# Substitutions in a nanobody against an Ohtaekwangia sensory module

The target is a four-helix bundle sensory module for signal transduction from Ohtaekwangia: MAPTKSILLNPKSNLKEAFWVFLSLAIIGAINLGQQWEERRFSVEYFTAELQCMLKLDQSQTQQMQQINYDFYDKTLKAYTDNLFDASQCSSEIQMLREKRDATMLQVLNDKQKSTWKTLFVYTNCRN

The starting nanobody, numbered sequentially rather than by an antibody scheme: QVQLQESGGGLVQAGGSLRLSCAASGRTDEIEIMGWFRKAPGKEREFVAAIILSFGFTYYADSVKGRFAFSRDNAKNTVYLQMNSLKPEDTAVYYCVARRALSSSDSDPENYNYWGQGTQVTVSS

Predicted starting complex, target first:
């Protein structure tokens, strides 16, 4: 239990204790935010690396795919947060996002890579 | 079929802490989101917190941000809500909720949210 505003003991001691409580909460918040950013980065970079390997992407194409995948990750997460307990609407929005992602990715690929894309089974639909 | 069992409610003085638990059983492999709602007398049921399991992302109502913390034990299919710095306004029945994935073969696509029976939290001044 945190002390009330009317602390009757040592005011300097209570101020230092309050400062350490606020600092601890801020550090916990920063650790949690950092873990979410690392999970996002790991997920996006892993999928992008799989695409790079399977499609033989050059460096420019890989950077473009990475940005497409970050955008998809962020928009998919937003679809979940906008529709936390409406599975039908959430699923509909995610399907539209997948179709847009795939269309954007195909614009990055050359004809040989597009042919390889067409032979890949569910890889682009299984992540996120 | 998913069954949810809440526990950990009780009476606590303002400024105190409680930890709620929600254990899921049944077809838990299809659960995408787990969360908490609360219902106070004379008020509509309101969202408290949720975790989106595939993202590991927790989302909180503004009224509880910084005071409540959501956590999960994957091995036990259990989620926890650590409630700190409790206020009399937090007094409510807390309900666990799980949302399952929508399946194309689902015979009841509108029945994808599962609710627990609720656990009473009372914060005295």
């Amino acid at each position: 239990m945190a002390p009330t505003k009317s602390i009757l003991l040592n005011p300097k001691s209570n101020l230092k204790e309050a400062f350490w409580v606020f600092l601890s909460l801020a550090i916990i918040g920063a650790i949690n935010l950092g873990q979410q950013w690392e999970e996002r980065r790991f997920s996006v970079e892993y999928f992008t690396a799989e695409l790079q390997c399977m499609l033989k992407l050059d460096q420019s194409q890989t950077q473009q795919m990475q940005q497409i995948n970050y955008d998809f990750y962020d928009k998919t997460l937003k679809a979940y947060t906008d529709n936390l307990f409406d599975a039908s609407q959430c699923s509909s929005e995610i399907q539209m996002l997948r179709e847009k992602r795939d269309a954007t990715m195909l614009q990055v690929l050359n004809d040989k890579q597009k042919s390889t894309w067409k032979t890949l089974f569910v890889y682009t639909n299984c992540r996120n | 079929q998913v069954q949810l069992q809440e526990s950990g409610g009780g009476l606590v003085q303002a400024g105190g802490s409680l930890r709620l638990s929600c254990a899921a059983s049944g077809r838990t492999d299809e659960i995408e989101i787990m969360g908490w709602f609360r219902k106070a007398p004379g008020k509509e049921r309101e969202f408290v917190a949720a975790i989106i399991l595939s993202f590991g992302f927790t989302y909180y109502a503004d009224s509880v941000k910084g005071r409540f913390a959501f956590s999960r034990d994957n091995a036990k299919n259990t989620v926890y809500l650590q409630m700190n710095s409790l206020k009399p306004e937090d007094t409510a029945v807390y309900y666990c909720v799980a949302r399952r994935a929508l399946s194309s073969s689902d015979s009841d696509p509108e029945n994808y949210n599962y609710w627990g029976q609720g656990t009473q939290v009372t914060v005295s001044s």

All structures and outcomes here are computed predictions, and none has been measured in an experiment.

Round 1. F57Y+R99M is expected to hurt relative to the starting design, which remains the incumbent. In CDR2, tyrosine keeps phenylalanine's contacts with target Q36, L77 and T81. In CDR3, methionine still meets target Y80, F85 and A87, but loses C90 and cannot replace arginine's hydrogen bonds to the backbone of N83 and L84. The pose shifts, and binder Y112 loses its hydrogen bond to target D86. The missing bonds are a plausible cause, though neither substitution is tested alone.

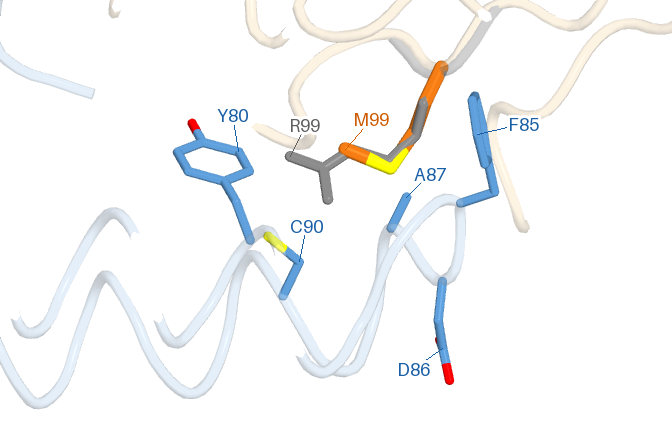
R99M near target Y80, F85, A87 and C90, with the old binder laid onto the new pose, the old side chain gray, the new one orange and target residues blue. Throughout, dashed lines are the polar contacts of just the one model drawn; the discussion ignores those that don't recur across predictions.

Round 2. With F55I+V97L, the change is expected to hurt badly. The ring of F55, in CDR2, lies against target Y73, T76, L77 and Y80, while V97 in CDR3 touches target F85. The variant has no reliable placement on the target. Isoleucine may cover the helix poorly, or leucine may crowd F85.

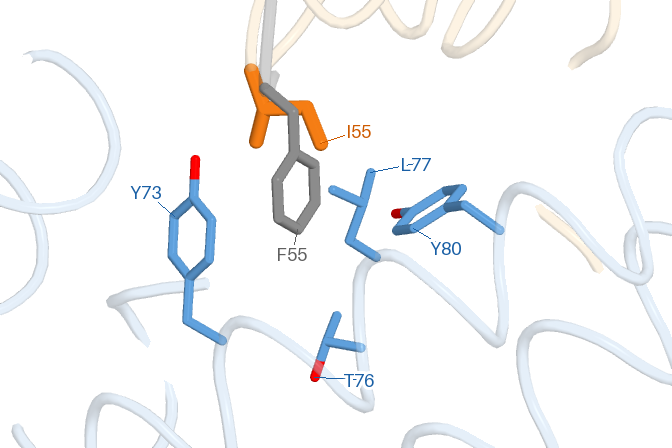
F55I laid onto the incumbent's pose, beside target Y73, T76, L77 and Y80.

Round 3. I52L+R99A should also hurt considerably. I52, in CDR2, contacts target Y80 and L84, and leucine keeps its greasy character while moving the branch point. Alanine is too short to reach the target backbone as R99 does. No dependable pose emerges to show which change matters.

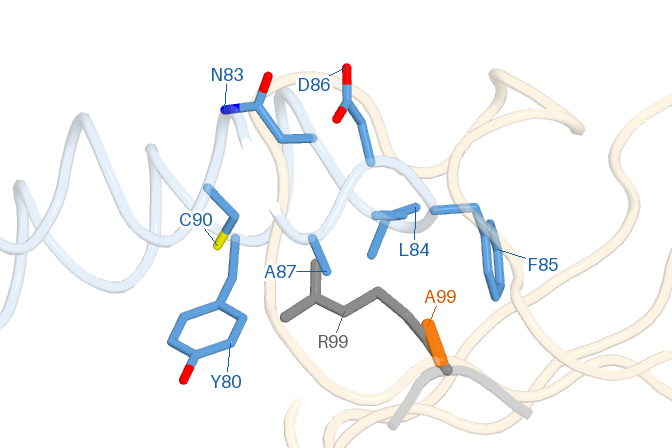
R99A overlaid on the incumbent's pose, near target Y80, N83, L84 and F85.

Round 4. For Y59F+Y112R, the prediction is a large setback. Y59, in CDR2, rests against target L84 and gives up only a hydroxyl. Y112, in CDR3, touches target D86 and A87 and hydrogen-bonds to D86. Arginine might seem a natural partner for that aspartate, but the complex is too uncertain to show any salt bridge.

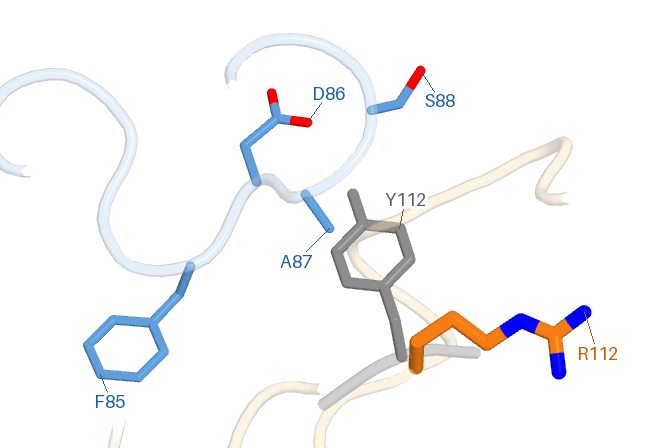
Y112R set on the incumbent's pose, beside target D86 and A87.

Round 5. F57W+Y59D is expected to hurt. Tryptophan retains target Q36 and L77 but loses T81, despite its larger ring. Aspartate hardly reaches target L84, and binder Y112 comes away from target D86. A short, charged side chain is probably a poor cover for leucine, though the tryptophan may share the blame.

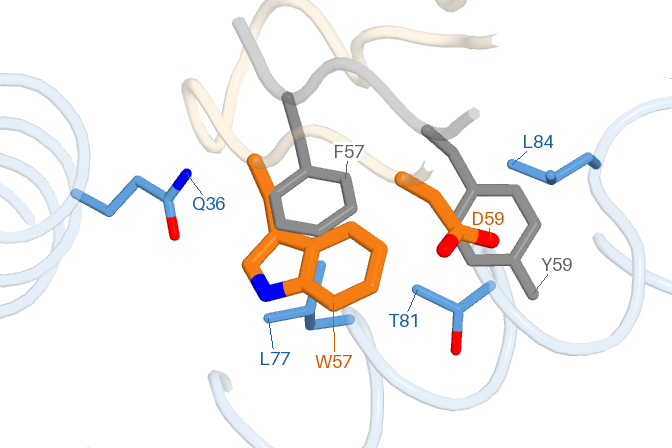
F57W+Y59D with target Q36, L77, T81 and L84.

Round 6. The pair F55Y+Y112D is predicted to hurt a great deal. One substitution adds a hydroxyl to the ring lying along the target's Y73 to Y80 stretch. The other replaces target D86's hydrogen-bond partner with a like charge. Repulsion is a reasonable guess, but the model cannot settle on a pose.

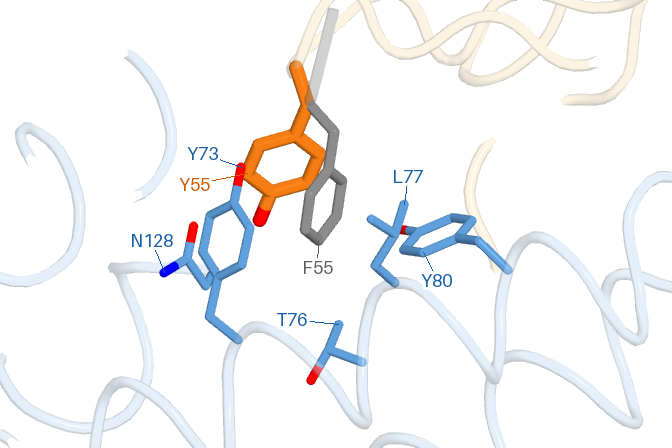
F55Y placed on the incumbent's pose, near target Y73, T76, L77 and Y80.

Round 7. R99T+Y112W is expected to do serious harm. Threonine lacks arginine's reach toward the backbone of target N83 and L84, and tryptophan exchanges the hydroxyl beside target D86 for bulk. Both CDR3 changes face the same target loop, and with no credible pose their effects cannot be separated.

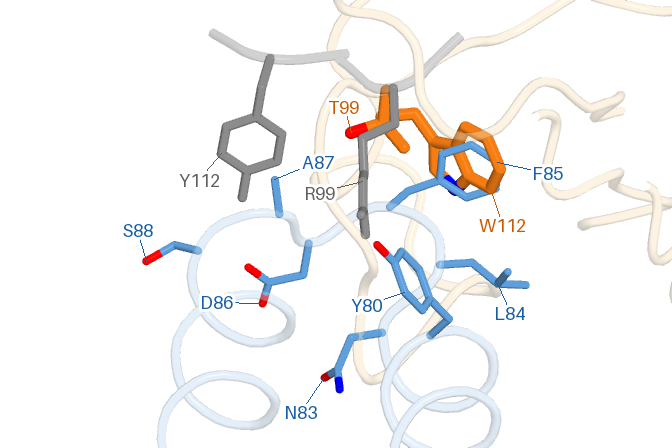
R99T+Y112W laid onto the incumbent's pose, around target N83, L84, F85, D86 and A87.

Round 8. With G35W+F55W, expect the design to suffer badly. G35, in CDR1, only grazes target F85, which binder I33, F37, F47 and V97 already surround. Tryptophan may simply not fit there, and a second one enlarges the ring facing target Y73 and Y80. Crowding remains a guess, since the variant finds no convincing position.

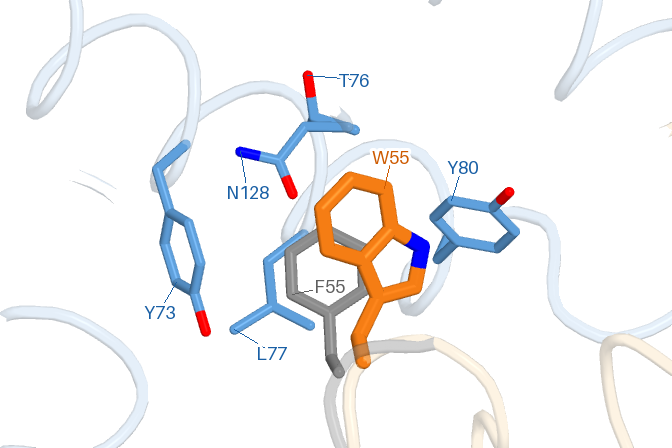
F55W overlaid on the incumbent's pose, beside target Y73, T76, L77 and Y80.

Round 9. I52L+Y112W is expected to hurt severely, and again the pose is unresolved. It reshapes the side chain against target Y80 and L84 and enlarges the one against D86 and A87. Each substitution has now fared poorly with different partners, which casts suspicion on both without isolating either.

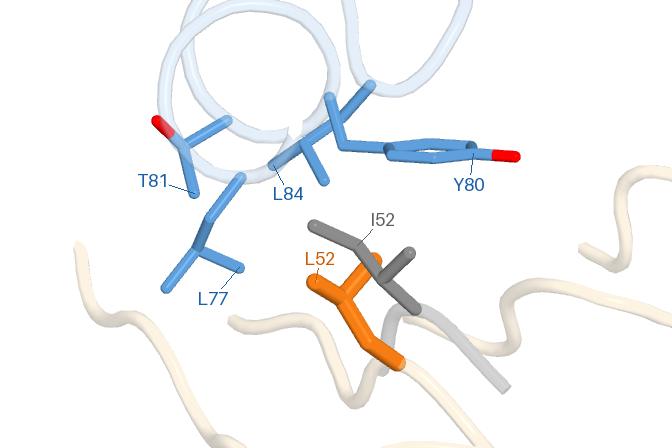
I52L with target L77, Y80, T81 and L84.

Round 10. F55L+L102M should hurt markedly. Leucine removes the flat ring from the target helix bearing Y73 and Y80, while methionine puts a more flexible chain where CDR3's L102 touches target S88. Both keep their hydrophobic character, yet no trustworthy complex results, suggesting that shape matters too.

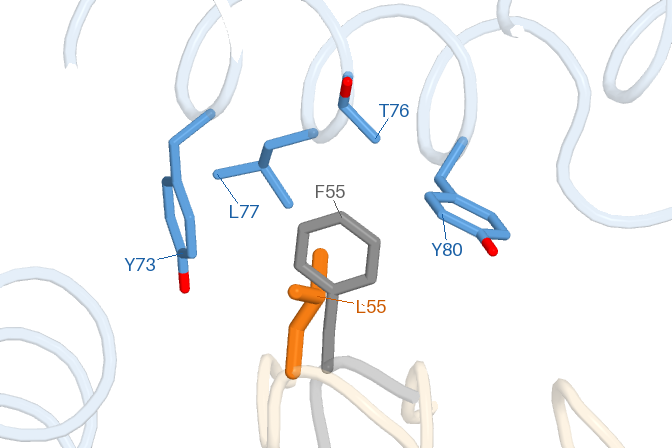
F55L beside target Y73, T76, L77 and Y80.

Round 11. T58Q+L102F is expected to help, and becomes the incumbent. Position 58, in CDR2, only brushes target Q36 before and after. Where leucine reached just target S88, phenylalanine spreads across A87, S88 and S91, small residues that leave room for a ring. That coverage is the likelier source of the gain, though the substitutions come together. The design improves even as binder R99 loses target Y80 and binder Y112 loses D86, hydrogen bond included.

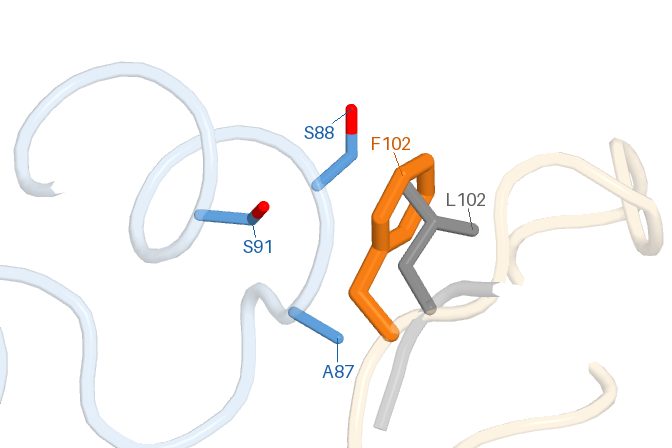
L102F with target A87, S88 and S91.

Round 12. Against the new incumbent, I52Y+F57Q is expected to hurt heavily. Tyrosine brings a much larger group to the spot between target Y80 and L84, and glutamine replaces the ring over target L77 and T81 with a polar amide. Either could disrupt this largely nonpolar patch, but no firm pose is available to check.

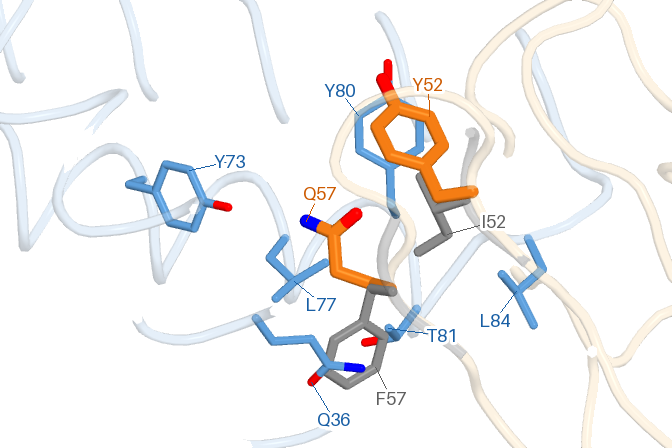
I52Y+F57Q set on the incumbent's pose, near target L77, Y80, T81 and L84.

Round 13. The forecast for I33D+I52D is a steep decline. Both isoleucines contact target Y80 and L84, and I33, in CDR1, also meets F85. The variant cannot be placed reliably, plausibly because burying carboxylates against these side chains would cost them their water and offer no opposite charge.

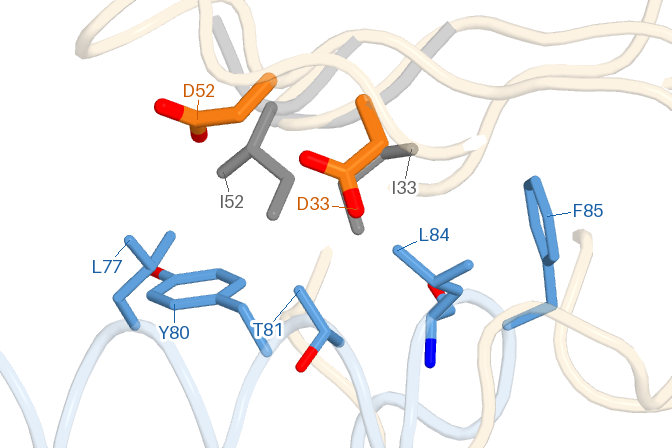
I33D+I52D laid onto the incumbent's pose, facing target Y80, L84 and F85.

Round 14. F55Y+F102V is expected to hurt substantially. Tyrosine keeps target Y73, T76, L77 and Y80 and even adds a hydrogen bond to T76. Valine keeps target A87 and S91 but loses S88. The smaller side chain at 102 may be responsible, although F55Y also fared poorly in round 6. These modest contact changes do not explain so large a drop.

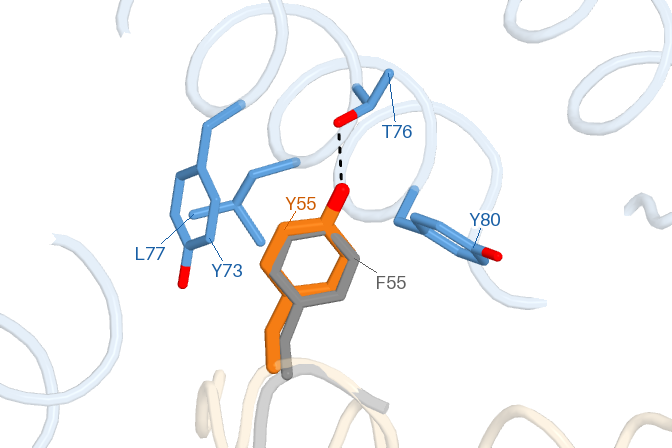
F55Y with target Y73, T76, L77 and Y80.

Round 15. E32A+F57I is likewise predicted to do major damage. Alanine removes the CDR1 glutamate that touches and hydrogen-bonds to target Y80, and isoleucine replaces the ring over target L77 and T81. Either loss could loosen the hold on this helix, but the modelled arrangement is too doubtful to say.

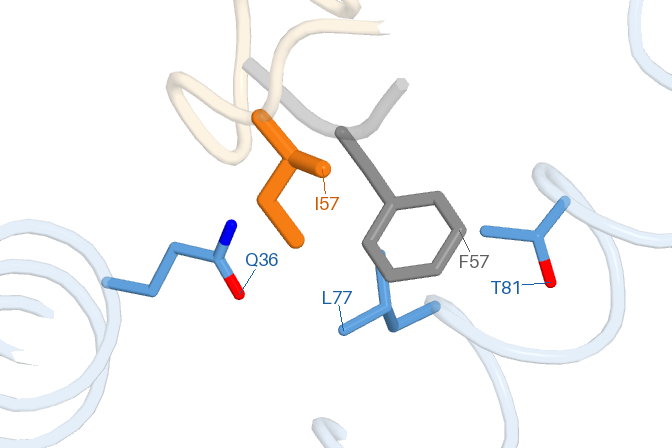
F57I beside target Q36, L77 and T81.

Round 16. Y59L+F102Y is expected to help, so both substitutions are carried forward. Leucine keeps the contacts that Y59 makes in the incumbent, with target T81 and L84, and Y102 keeps A87, S88 and S91. Binder I52 gains target T81, while binder A50 loses L84. Leucine may fit its nonpolar neighbors more snugly, and a hydroxyl may suit the serine-rich patch, but no new hydrogen bond appears and the contacts leave the cause open.

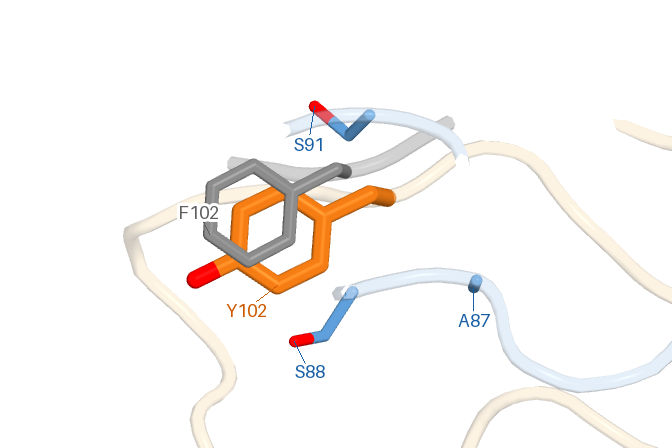
F102Y with target A87, S88 and S91.

Round 17. R99P+Y102T is expected to hurt sharply, and the incumbent stays. Proline retains target F85 but loses A87 and the hydrogen bonds to the N83 and L84 backbone. Threonine makes no lasting contact with the target. The pose shifts, and binder E32 loses its hydrogen bond to target Y80. CDR3 has probably surrendered its grip in both places.

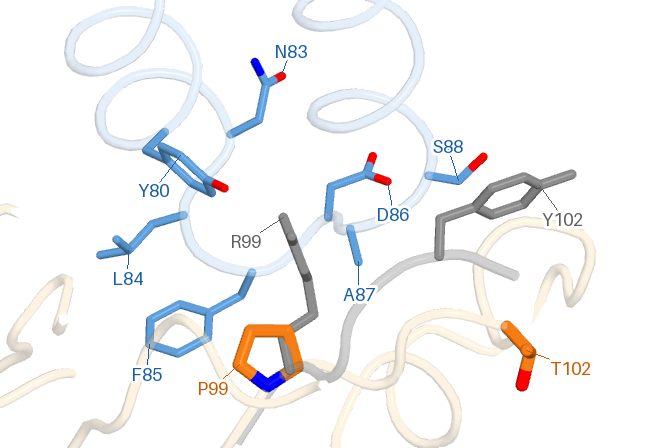
R99P+Y102T near target N83, L84, F85, A87 and S88.

The best design overall comes from round 16 and differs from the start by T58Q+Y59L+L102Y. It is predicted to be far better than the starting nanobody, with moderate confidence in the modelled interface.

Its sequence is: QVQLQESGGGLVQAGGSLRLSCAASGRTDEIEIMGWFRKAPGKEREFVAAIILSFGFQLYADSVKGRFAFSRDNAKNTVYLQMNSLKPEDTAVYYCVARRAYSSSDSDPENYNYWGQGTQVTVSS

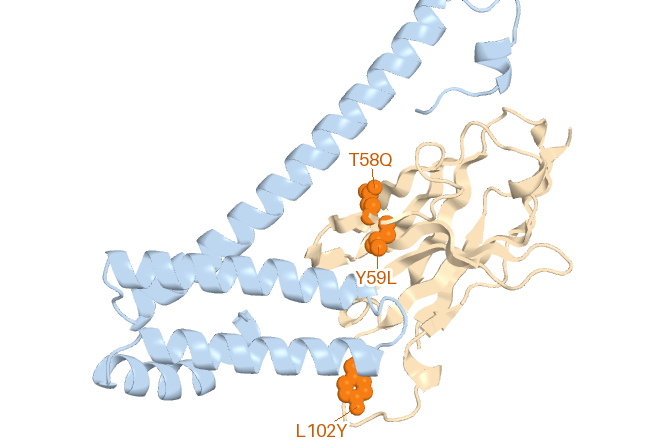
The final complex, with the target pale blue, the binder pale orange and side chains that differ from the start as orange spheres.

For this target, the predictions favor a nonpolar surface around its Y80, L84 and F85, supplied by binder I33, I52 and V97 along with framework F37 and F47. They favor keeping the binder's phenylalanines at 55 and 57 along the target helix from Y73 to T81, with leucine at 59 beside T81 and L84. An aromatic ring at binder 102, tyrosine in the best design, suits the target's A87, S88 and S91.

The polar anchors to preserve are binder R99 to the backbone of target N83 and L84, E32 to target Y80, and N113 to the backbone of target F85. The backbone of binder G56 also bonds to target Q36. Binder Y112 is best left against target A87, although its bond to D86 appears dispensable.

The predictions argue against aspartate facing the nonpolar patch, extra bulk at binder 35 or 52, small residues at 102, and replacing F55, F57 or R99. Because every substitution came with a partner, these preferences are inferences from pairs.